Substitutions in a nanobody against a bacterial GIY-YIG domain-containing protein

The target is a bacterial GIY-YIG domain-containing protein: MARWFCYLLECADGSLYTGITPALERRVRRHNDGSASKYTRARRPVRLVWAEPWPDRASASRREWHVKRLPRVAKRTLALRGAETR

The starting nanobody, numbered sequentially along its chain: QVKLEESGGGLVQAGGSLRLSCAASERRSSDDNWAWFRQAPGAEREFVAVIKWKDGSTYYADSVKGRFTISRDNAKVTVYLQMNNLKREDTAVYFCAVNQFRRIITNSQLYVYWGQGTQVTVSS

Structure prediction before any mutation:
Amino acid sequence: MARWFCYLLECADGSLYTGITPALERRVRRHNDGSASKYTRARRPVRLVWAEPWPDRASASRREWHVKRLPRVAKRTLALRGAETR
Amino acid sequence: QVKLEESGGGLVQAGGSLRLSCAASERRSSDDNWAWFRQAPGAEREFVAVIKWKDGSTYYADSVKGRFTISRDNAKVTVYLQMNNLKREDTAVYFCAVNQFRRIITNSQLYVYWGQGTQVTVSS
Repeated sequence: MARWFCYLLECADGSLYTGITPALERRVRRHNDGSASKYTRARRPVRLVWAEPWPDRASASRREWHVKRLPRVAKRTLALRGAETR
Repeated sequence: QVKLEESGGGLVQAGGSLRLSCAASERRSSDDNWAWFRQAPGAEREFVAVIKWKDGSTYYADSVKGRFTISRDNAKVTVYLQMNNLKREDTAVYFCAVNQFRRIITNSQLYVYWGQGTQVTVSS
């Protein structure tokens, strides 16, 4: 099964934050606690709106790089699709 | 932040029934997958059942299909798990969880909001 995820958070101001993690629950909690990043700390609360599984950190990082560079409309399209099914 | 509180666990004899409740502090319109998972000692969390809040569709693990029913009460922001014909193998801590994805999700790693769990013990 997947060891890593590339994910999008929707921040309180409507902006989208891209990241990777092996543990989505812990990472989202840390964002909302203000201990994950300066960007999301200032824009709490955040919610998980998209996640995509990857076999390792390297592949998730490559996906993260690509997703960060997507236009806002394209990121919103990912969020509408949601996570991969089972 | 939504807070989830499970209740209704306890000790029951095999063949008996229990109803678990999961109450939420608030309902957010994006919270659409409401699921039950369970974990026996030394095991990984196992998917049990999920209900989609918006359309009411449900999905069950094969091991509980026909015996367990998941349902919701919109007015109370509460999800229930009716467990009938309980077996010793159903003994576990049962957790309620929520995520905001559009599709039915059975993978526990994609659930972000979790309750503290309620113990169900099936004897003899």

All structures and effects on binding described here come from calculation, and none has been measured.

What happens when the binder's CDR3 loop takes the substitution R103->I?

Result: Predicted affinity falls. A long, positively charged side chain becomes a branched hydrocarbon, but neither version has a reliable placement on the target, so contacts cannot explain the loss. The starting sequence remains the best design so far.

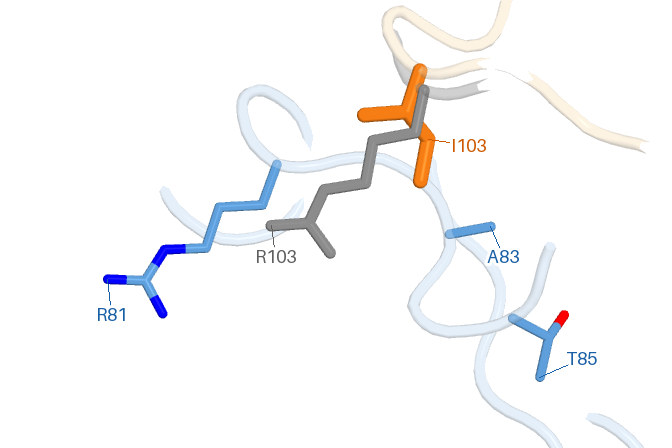
R103->I near target R81, A83 and T85, with the old side chain gray, the new one orange and target residues blue, as in all the close-ups. Dashes in these pictures mark polar contacts in a single prediction; a bond that most other predictions lack is treated as absent in the text.

What about the CDR3 pair F101->Y and R103->S?

Result: The predicted effect is negative. The ring at 101 gains a hydroxyl while 103 becomes small and neutral. The binding geometry stays uncertain, and neither change can be singled out.

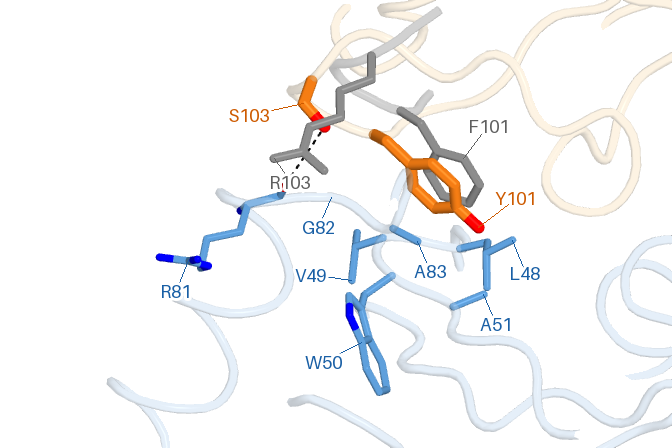
F101->Y and R103->S, with target L48 to A51 and R81 to A83.

How does the binder respond to F101->H with I104->M, also in CDR3?

Result: The calculation disfavors the pair. Histidine is more polar than phenylalanine, and methionine more flexible than isoleucine, but there is no dependable complex in which to judge either.

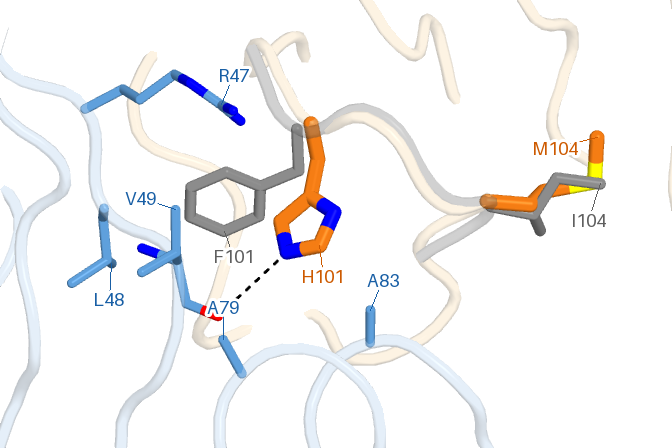
F101->H and I104->M near target R47, L48, V49, A79 and A83, with the old binder laid onto the new pose.

What does Y111->F do, further along CDR3?

Result: Predicted affinity is essentially unchanged. The ring, now without its hydroxyl, only grazes E25 on a target helix. The hydroxyl seems to matter little here, and the substitution is not kept.

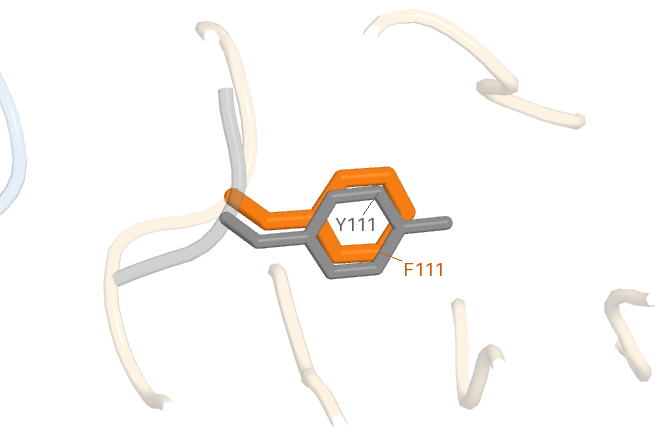
Y111->F, with no target residue close enough to draw.

And Y111->V at the same position?

Result: Predicted affinity decreases. Since phenylalanine is tolerated and valine is not, the ring may be useful, though no trustworthy model of this complex shows why.

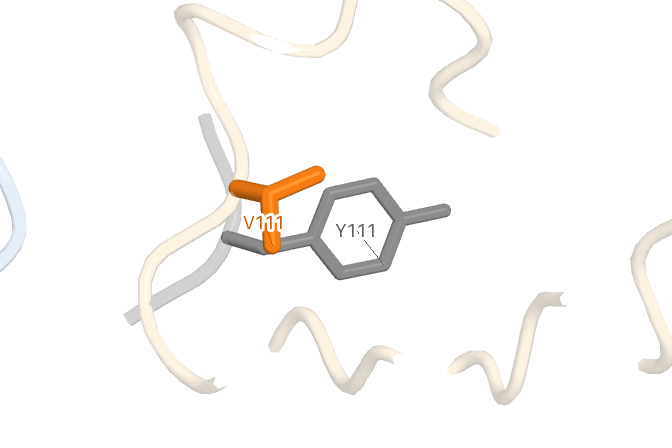
Y111->V, with no target residue near enough to appear.

What comes of combining I105->S and Q109->E in CDR3?

Result: The predicted effect is about neutral. The loop loses a hydrophobic side chain and gains a negative charge, still without finding a definite position on the target. Neither change is kept.

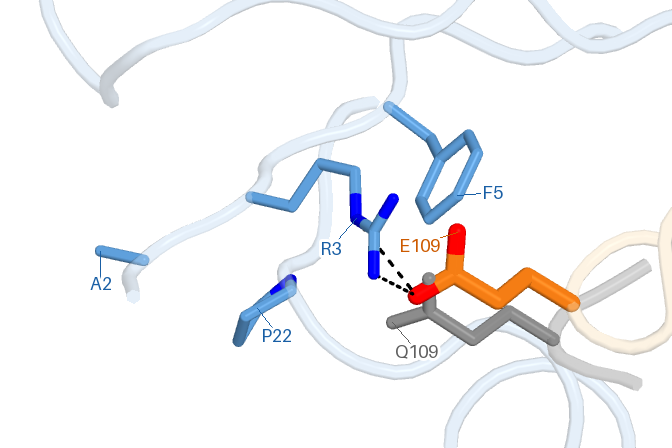
Q109->E beside target A2, R3, F5 and P22.

How do the CDR3 substitutions Q109->I and Y113->W fare?

Result: This variant is expected to be a weaker binder. Both changes add hydrophobic surface, which generally helps only when it meets a matching surface, and no such fit emerges with confidence.

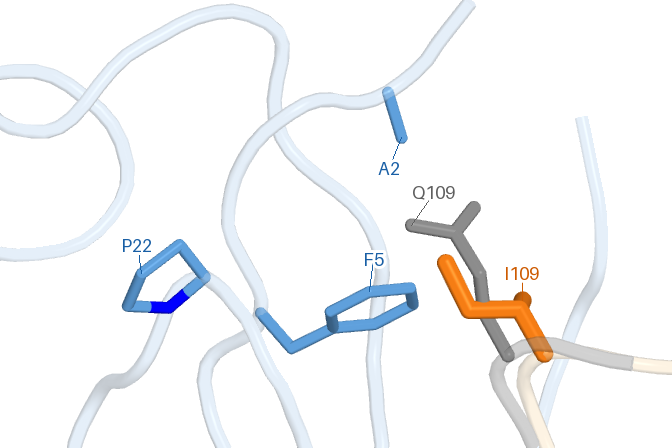
Q109->I beside target A2, F5 and P22.

What follows from R102->L with I105->L in the same loop?

Result: Predicted affinity falls. One change removes a positive charge and the other moves a side-chain branch. With docking uncertain before and after, the cause is unclear.

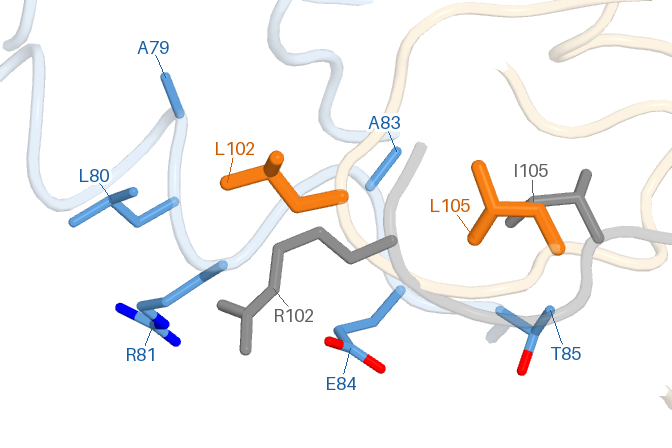
R102->L and I105->L, with target A79 to R81 and A83 to T85.

What does F101->Y do on its own?

Result: It is disfavored by the calculation. The added hydroxyl is enough to lower predicted affinity, although the complex is too poorly defined to say how. The starting sequence still stands.

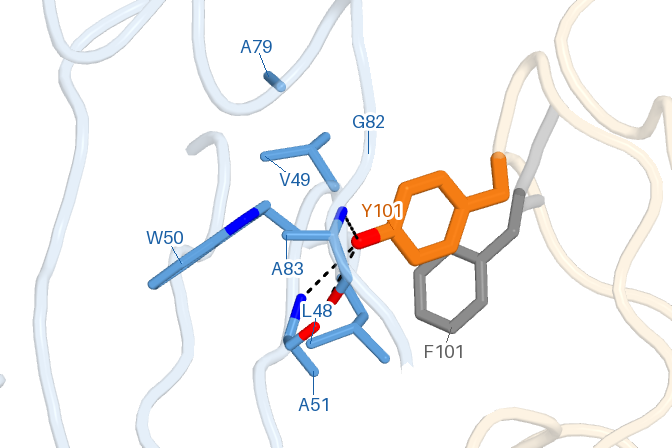
F101->Y near target L48 to A51, A79, G82 and A83.

What happens with Y59->V in CDR2 and L110->F in CDR3?

Result: Predicted affinity rises, and the pair enters the best design so far. The binder now has a well-defined placement. Its F110 rests against target F5 and A51 on the strands, L24 on a helix and A83 in a loop, while V59 makes no lasting contact. A broad aromatic ring suits such a nonpolar patch, so F110 is the likelier contributor, but this step does not separate the two changes.

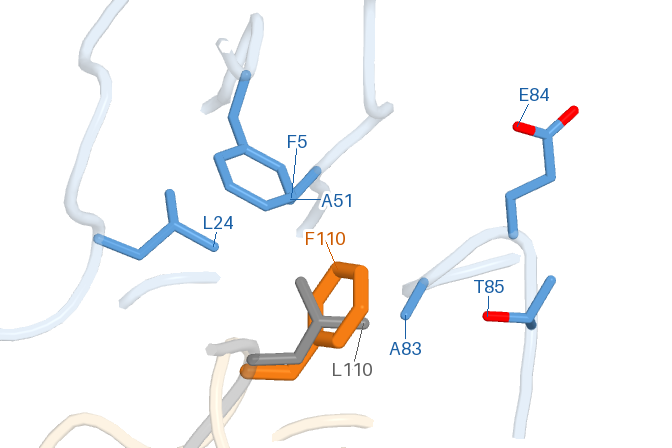
L110->F among target F5, L24, A51, A83, E84 and T85.

On this new background, what do F101->L and F110->R do together?

Result: Predicted affinity falls sharply. Beforehand, binder F101 lies against target L48, V49, W50, G82 and A83, and F110 covers its nonpolar patch. Afterward, the placement is no longer reliable. Putting a charged arginine on that patch could be costly, but the pair alone cannot assign the loss.

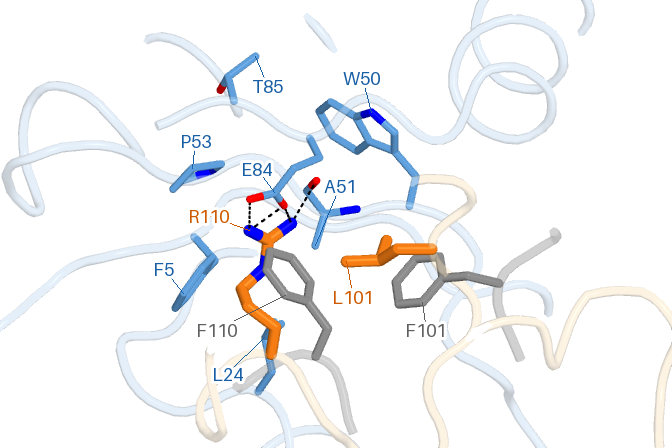
F110->R and F101->L, with target F5, L24, W50, A51, P53, E84 and T85.

What about R102->F combined with F110->L?

Result: The predicted effect is negative. Binder R102 had rested on L80 in a target helix, presumably through the hydrocarbon part of its side chain, and F110 on F5, L24, A51 and A83. The variant has no secure position. Leucine at 110 again coincides with uncertain docking, which fits a role for the ring, though the change at 102 may also matter.

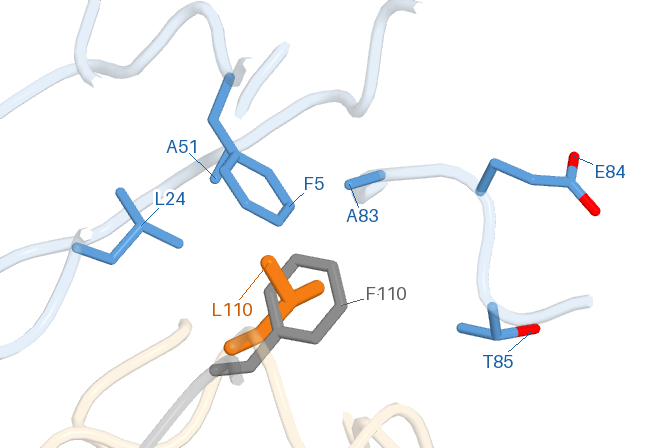
F110->L among target F5, L24, A51, A83, E84 and T85.

How does the binder take Y111->R?

Result: Predicted affinity decreases steeply. The tyrosine only brushes target E25, yet arginine leaves the whole complex ill defined. So slight a contact does not explain so large a loss. Together with the phenylalanine and valine steps, it suggests that a ring here may help hold CDR3 in shape.

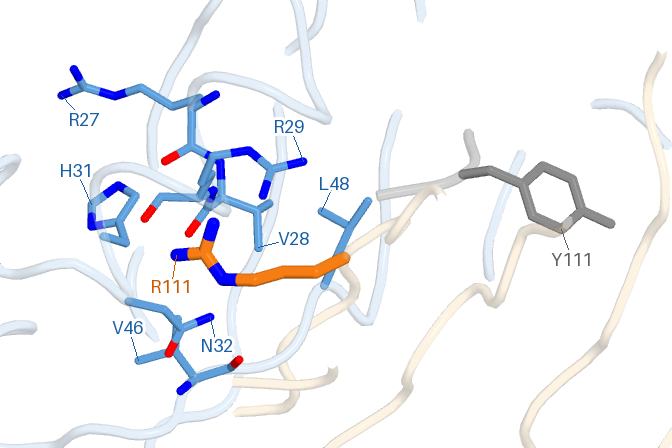
Y111->R near target R27, V28, R29, H31, N32, V46 and L48, with the variant laid onto the earlier design's pose.

What is the effect of Q109->S with V112->F, both in CDR3?

Result: The variant is expected to be a much weaker binder. Binder Q109 had leaned on target F5, and V112 had fitted against the helix residues L24, E25 and V28. Neither new residue can be placed with confidence. Serine may be too short to reach F5, or phenylalanine too bulky beside the helix, or both.

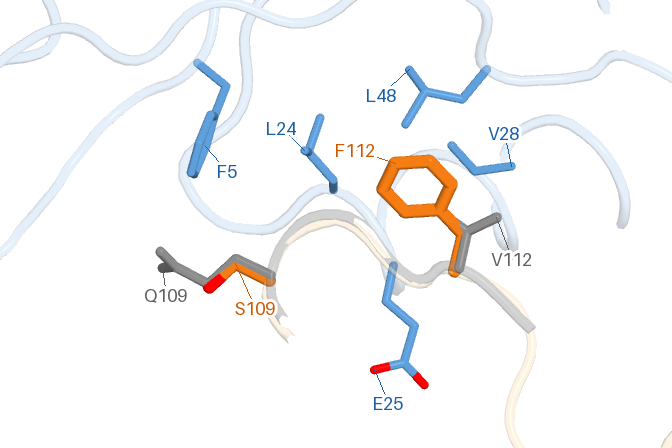
V112->F and Q109->S near target F5, L24, E25, V28 and L48, with the variant laid onto the earlier design's pose.

What does F101->Y do now that V59 and F110 are present?

Result: The calculation strongly disfavors it. Phenylalanine sits between the target's strand residues L48, V49 and W50 and its loop residues G82 and A83, whereas tyrosine leaves the binder without a credible placement. This largely nonpolar site may have neither room nor a hydrogen-bond partner for the hydroxyl.

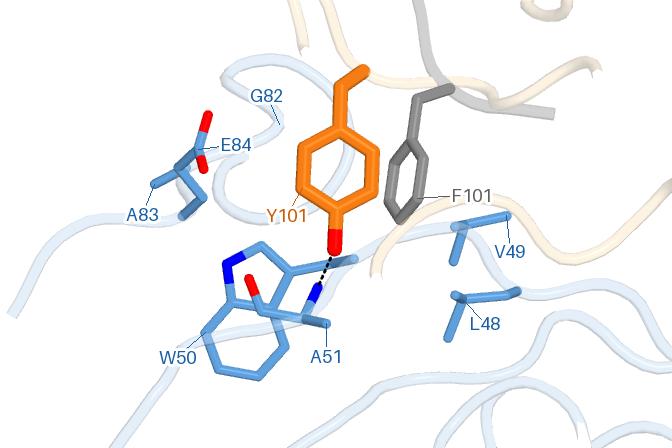
F101->Y with target L48 to A51 and G82 to E84.

And F101->L by itself?

Result: Predicted affinity increases greatly, and L101 joins the best design so far. Leucine keeps the contacts with target L48, V49 and G82 but gives up those with W50 and A83. Elsewhere, binder Q100 loses a backbone hydrogen bond to target R47, and binder I105 and W114 lose their packing on target A83 and E25, respectively.

These lost contacts do not explain the gain. One possibility is that a smaller, still nonpolar side chain seats more comfortably, which would also fit the poor showing of tyrosine. This step also points to F110->R as the source of the earlier loss when the two were paired.

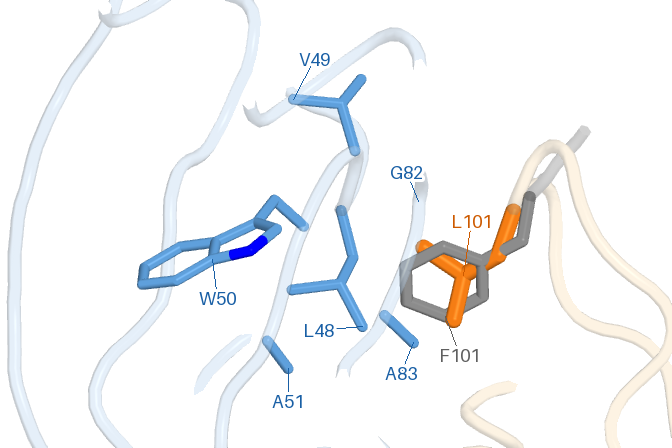
F101->L with target L48 to A51, G82 and A83.

What does I105->T bring to CDR3?

Result: Predicted affinity holds about level. Isoleucine only skims target A83 and T85, while the smaller threonine settles against A83. Binder L101 also gains contact with A83, but binder R103 loses its hydrogen bond to that residue's backbone. The gains and the loss may cancel, and the substitution is not adopted at this step.

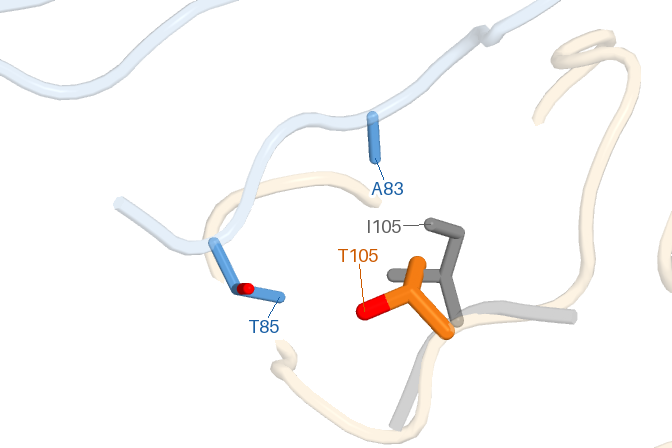
I105->T next to target A83 and T85.

What if I105->T is accompanied by N107->D in the same loop?

Result: The predicted effect is positive, and both enter the best design so far. Binder N107 had no persistent partner, but the negatively charged aspartate forms a salt bridge with R3 in a target loop. Binder Q109 gains a hydrogen bond to R3 as well, and binder R103 now lies against target R81. The changes around A83 repeat those of the previous step.

Because I105->T alone is neutral, the gain can be attributed to N107->D, at least with T105 present. Pairing with the target's positive charge is the likely reason.

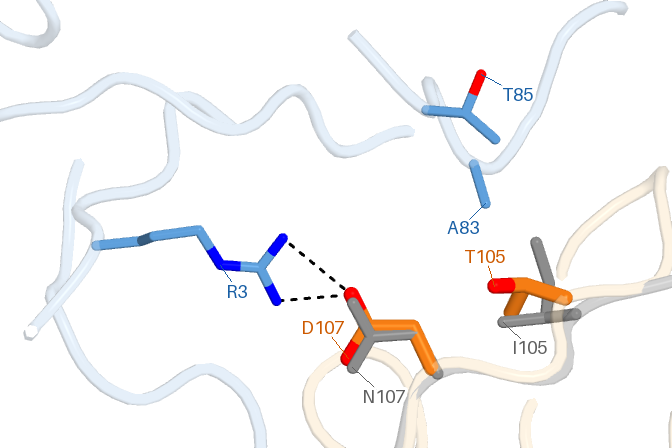
I105->T and N107->D, with target R3, A83 and T85.

What happens with F110->D?

Result: Predicted affinity falls a long way, and the substitution is discarded. The binder's ring had covered target F5, A51, P53 and A83, and with aspartate no dependable arrangement remains. A short, charged side chain probably cannot cover that surface and would be costly to shield from water. The acid that is favored opposite R3 has no evident partner on this patch.

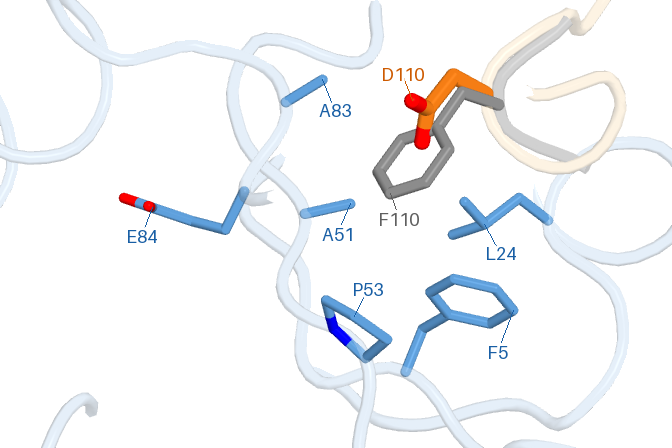
F110->D near target F5, L24, A51, P53, A83 and E84, with the variant laid onto the earlier design's pose.

The best design overall carries Y59->V, F101->L, I105->T, N107->D and L110->F. Its interface is modelled with confidence, and its predicted affinity is far above that of the start.

Its sequence is: QVKLEESGGGLVQAGGSLRLSCAASERRSSDDNWAWFRQAPGAEREFVAVIKWKDGSTVYADSVKGRFTISRDNAKVTVYLQMNNLKREDTAVYFCAVNQLRRITTDSQFYVYWGQGTQVTVSS

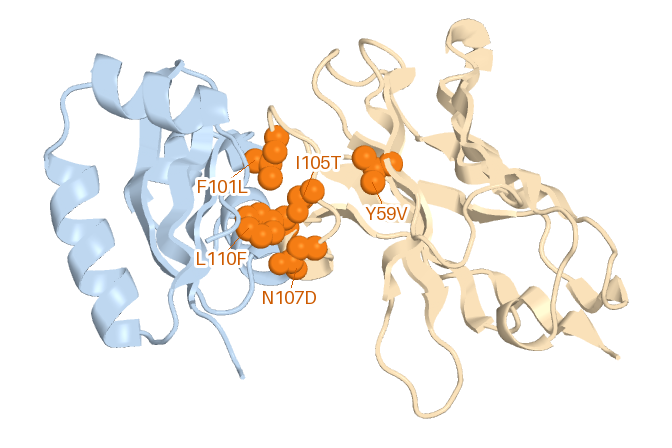
The whole final complex, with the target pale blue, the binder pale orange and the side chains that differ from the start as orange spheres.

What, then, does this target want from a binder? The predictions favor an interface carried by CDR3, with nonpolar side chains of the right size at its center. At binder position 110 they favor phenylalanine, covering target F5, A51, P53 and A83. At 101 they favor leucine over the larger rings, against target L48, V49, G82 and A83. Binder V112 adds a compact contact with the helix at L24, E25 and V28, though it was never changed alone.

Around this center, the predictions favor aspartate at 107 to pair with target R3, joined by binder Q109, which hydrogen-bonds to R3 and rests on F5. Binder Q100, R102 and T105 lie against target R47, L80 and A83, respectively, with threonine and isoleucine about equally acceptable at 105. Binder R103 packs against target R81 and hydrogen-bonds to its backbone, despite the nearness of their like charges.

The calculations argue against a charge of either sign at 110, against tyrosine at 101, against replacing the ring at 111 with valine or arginine, and against shortening 109 while enlarging 112. They favor keeping the center nonpolar and adding charge where the target offers an opposite one.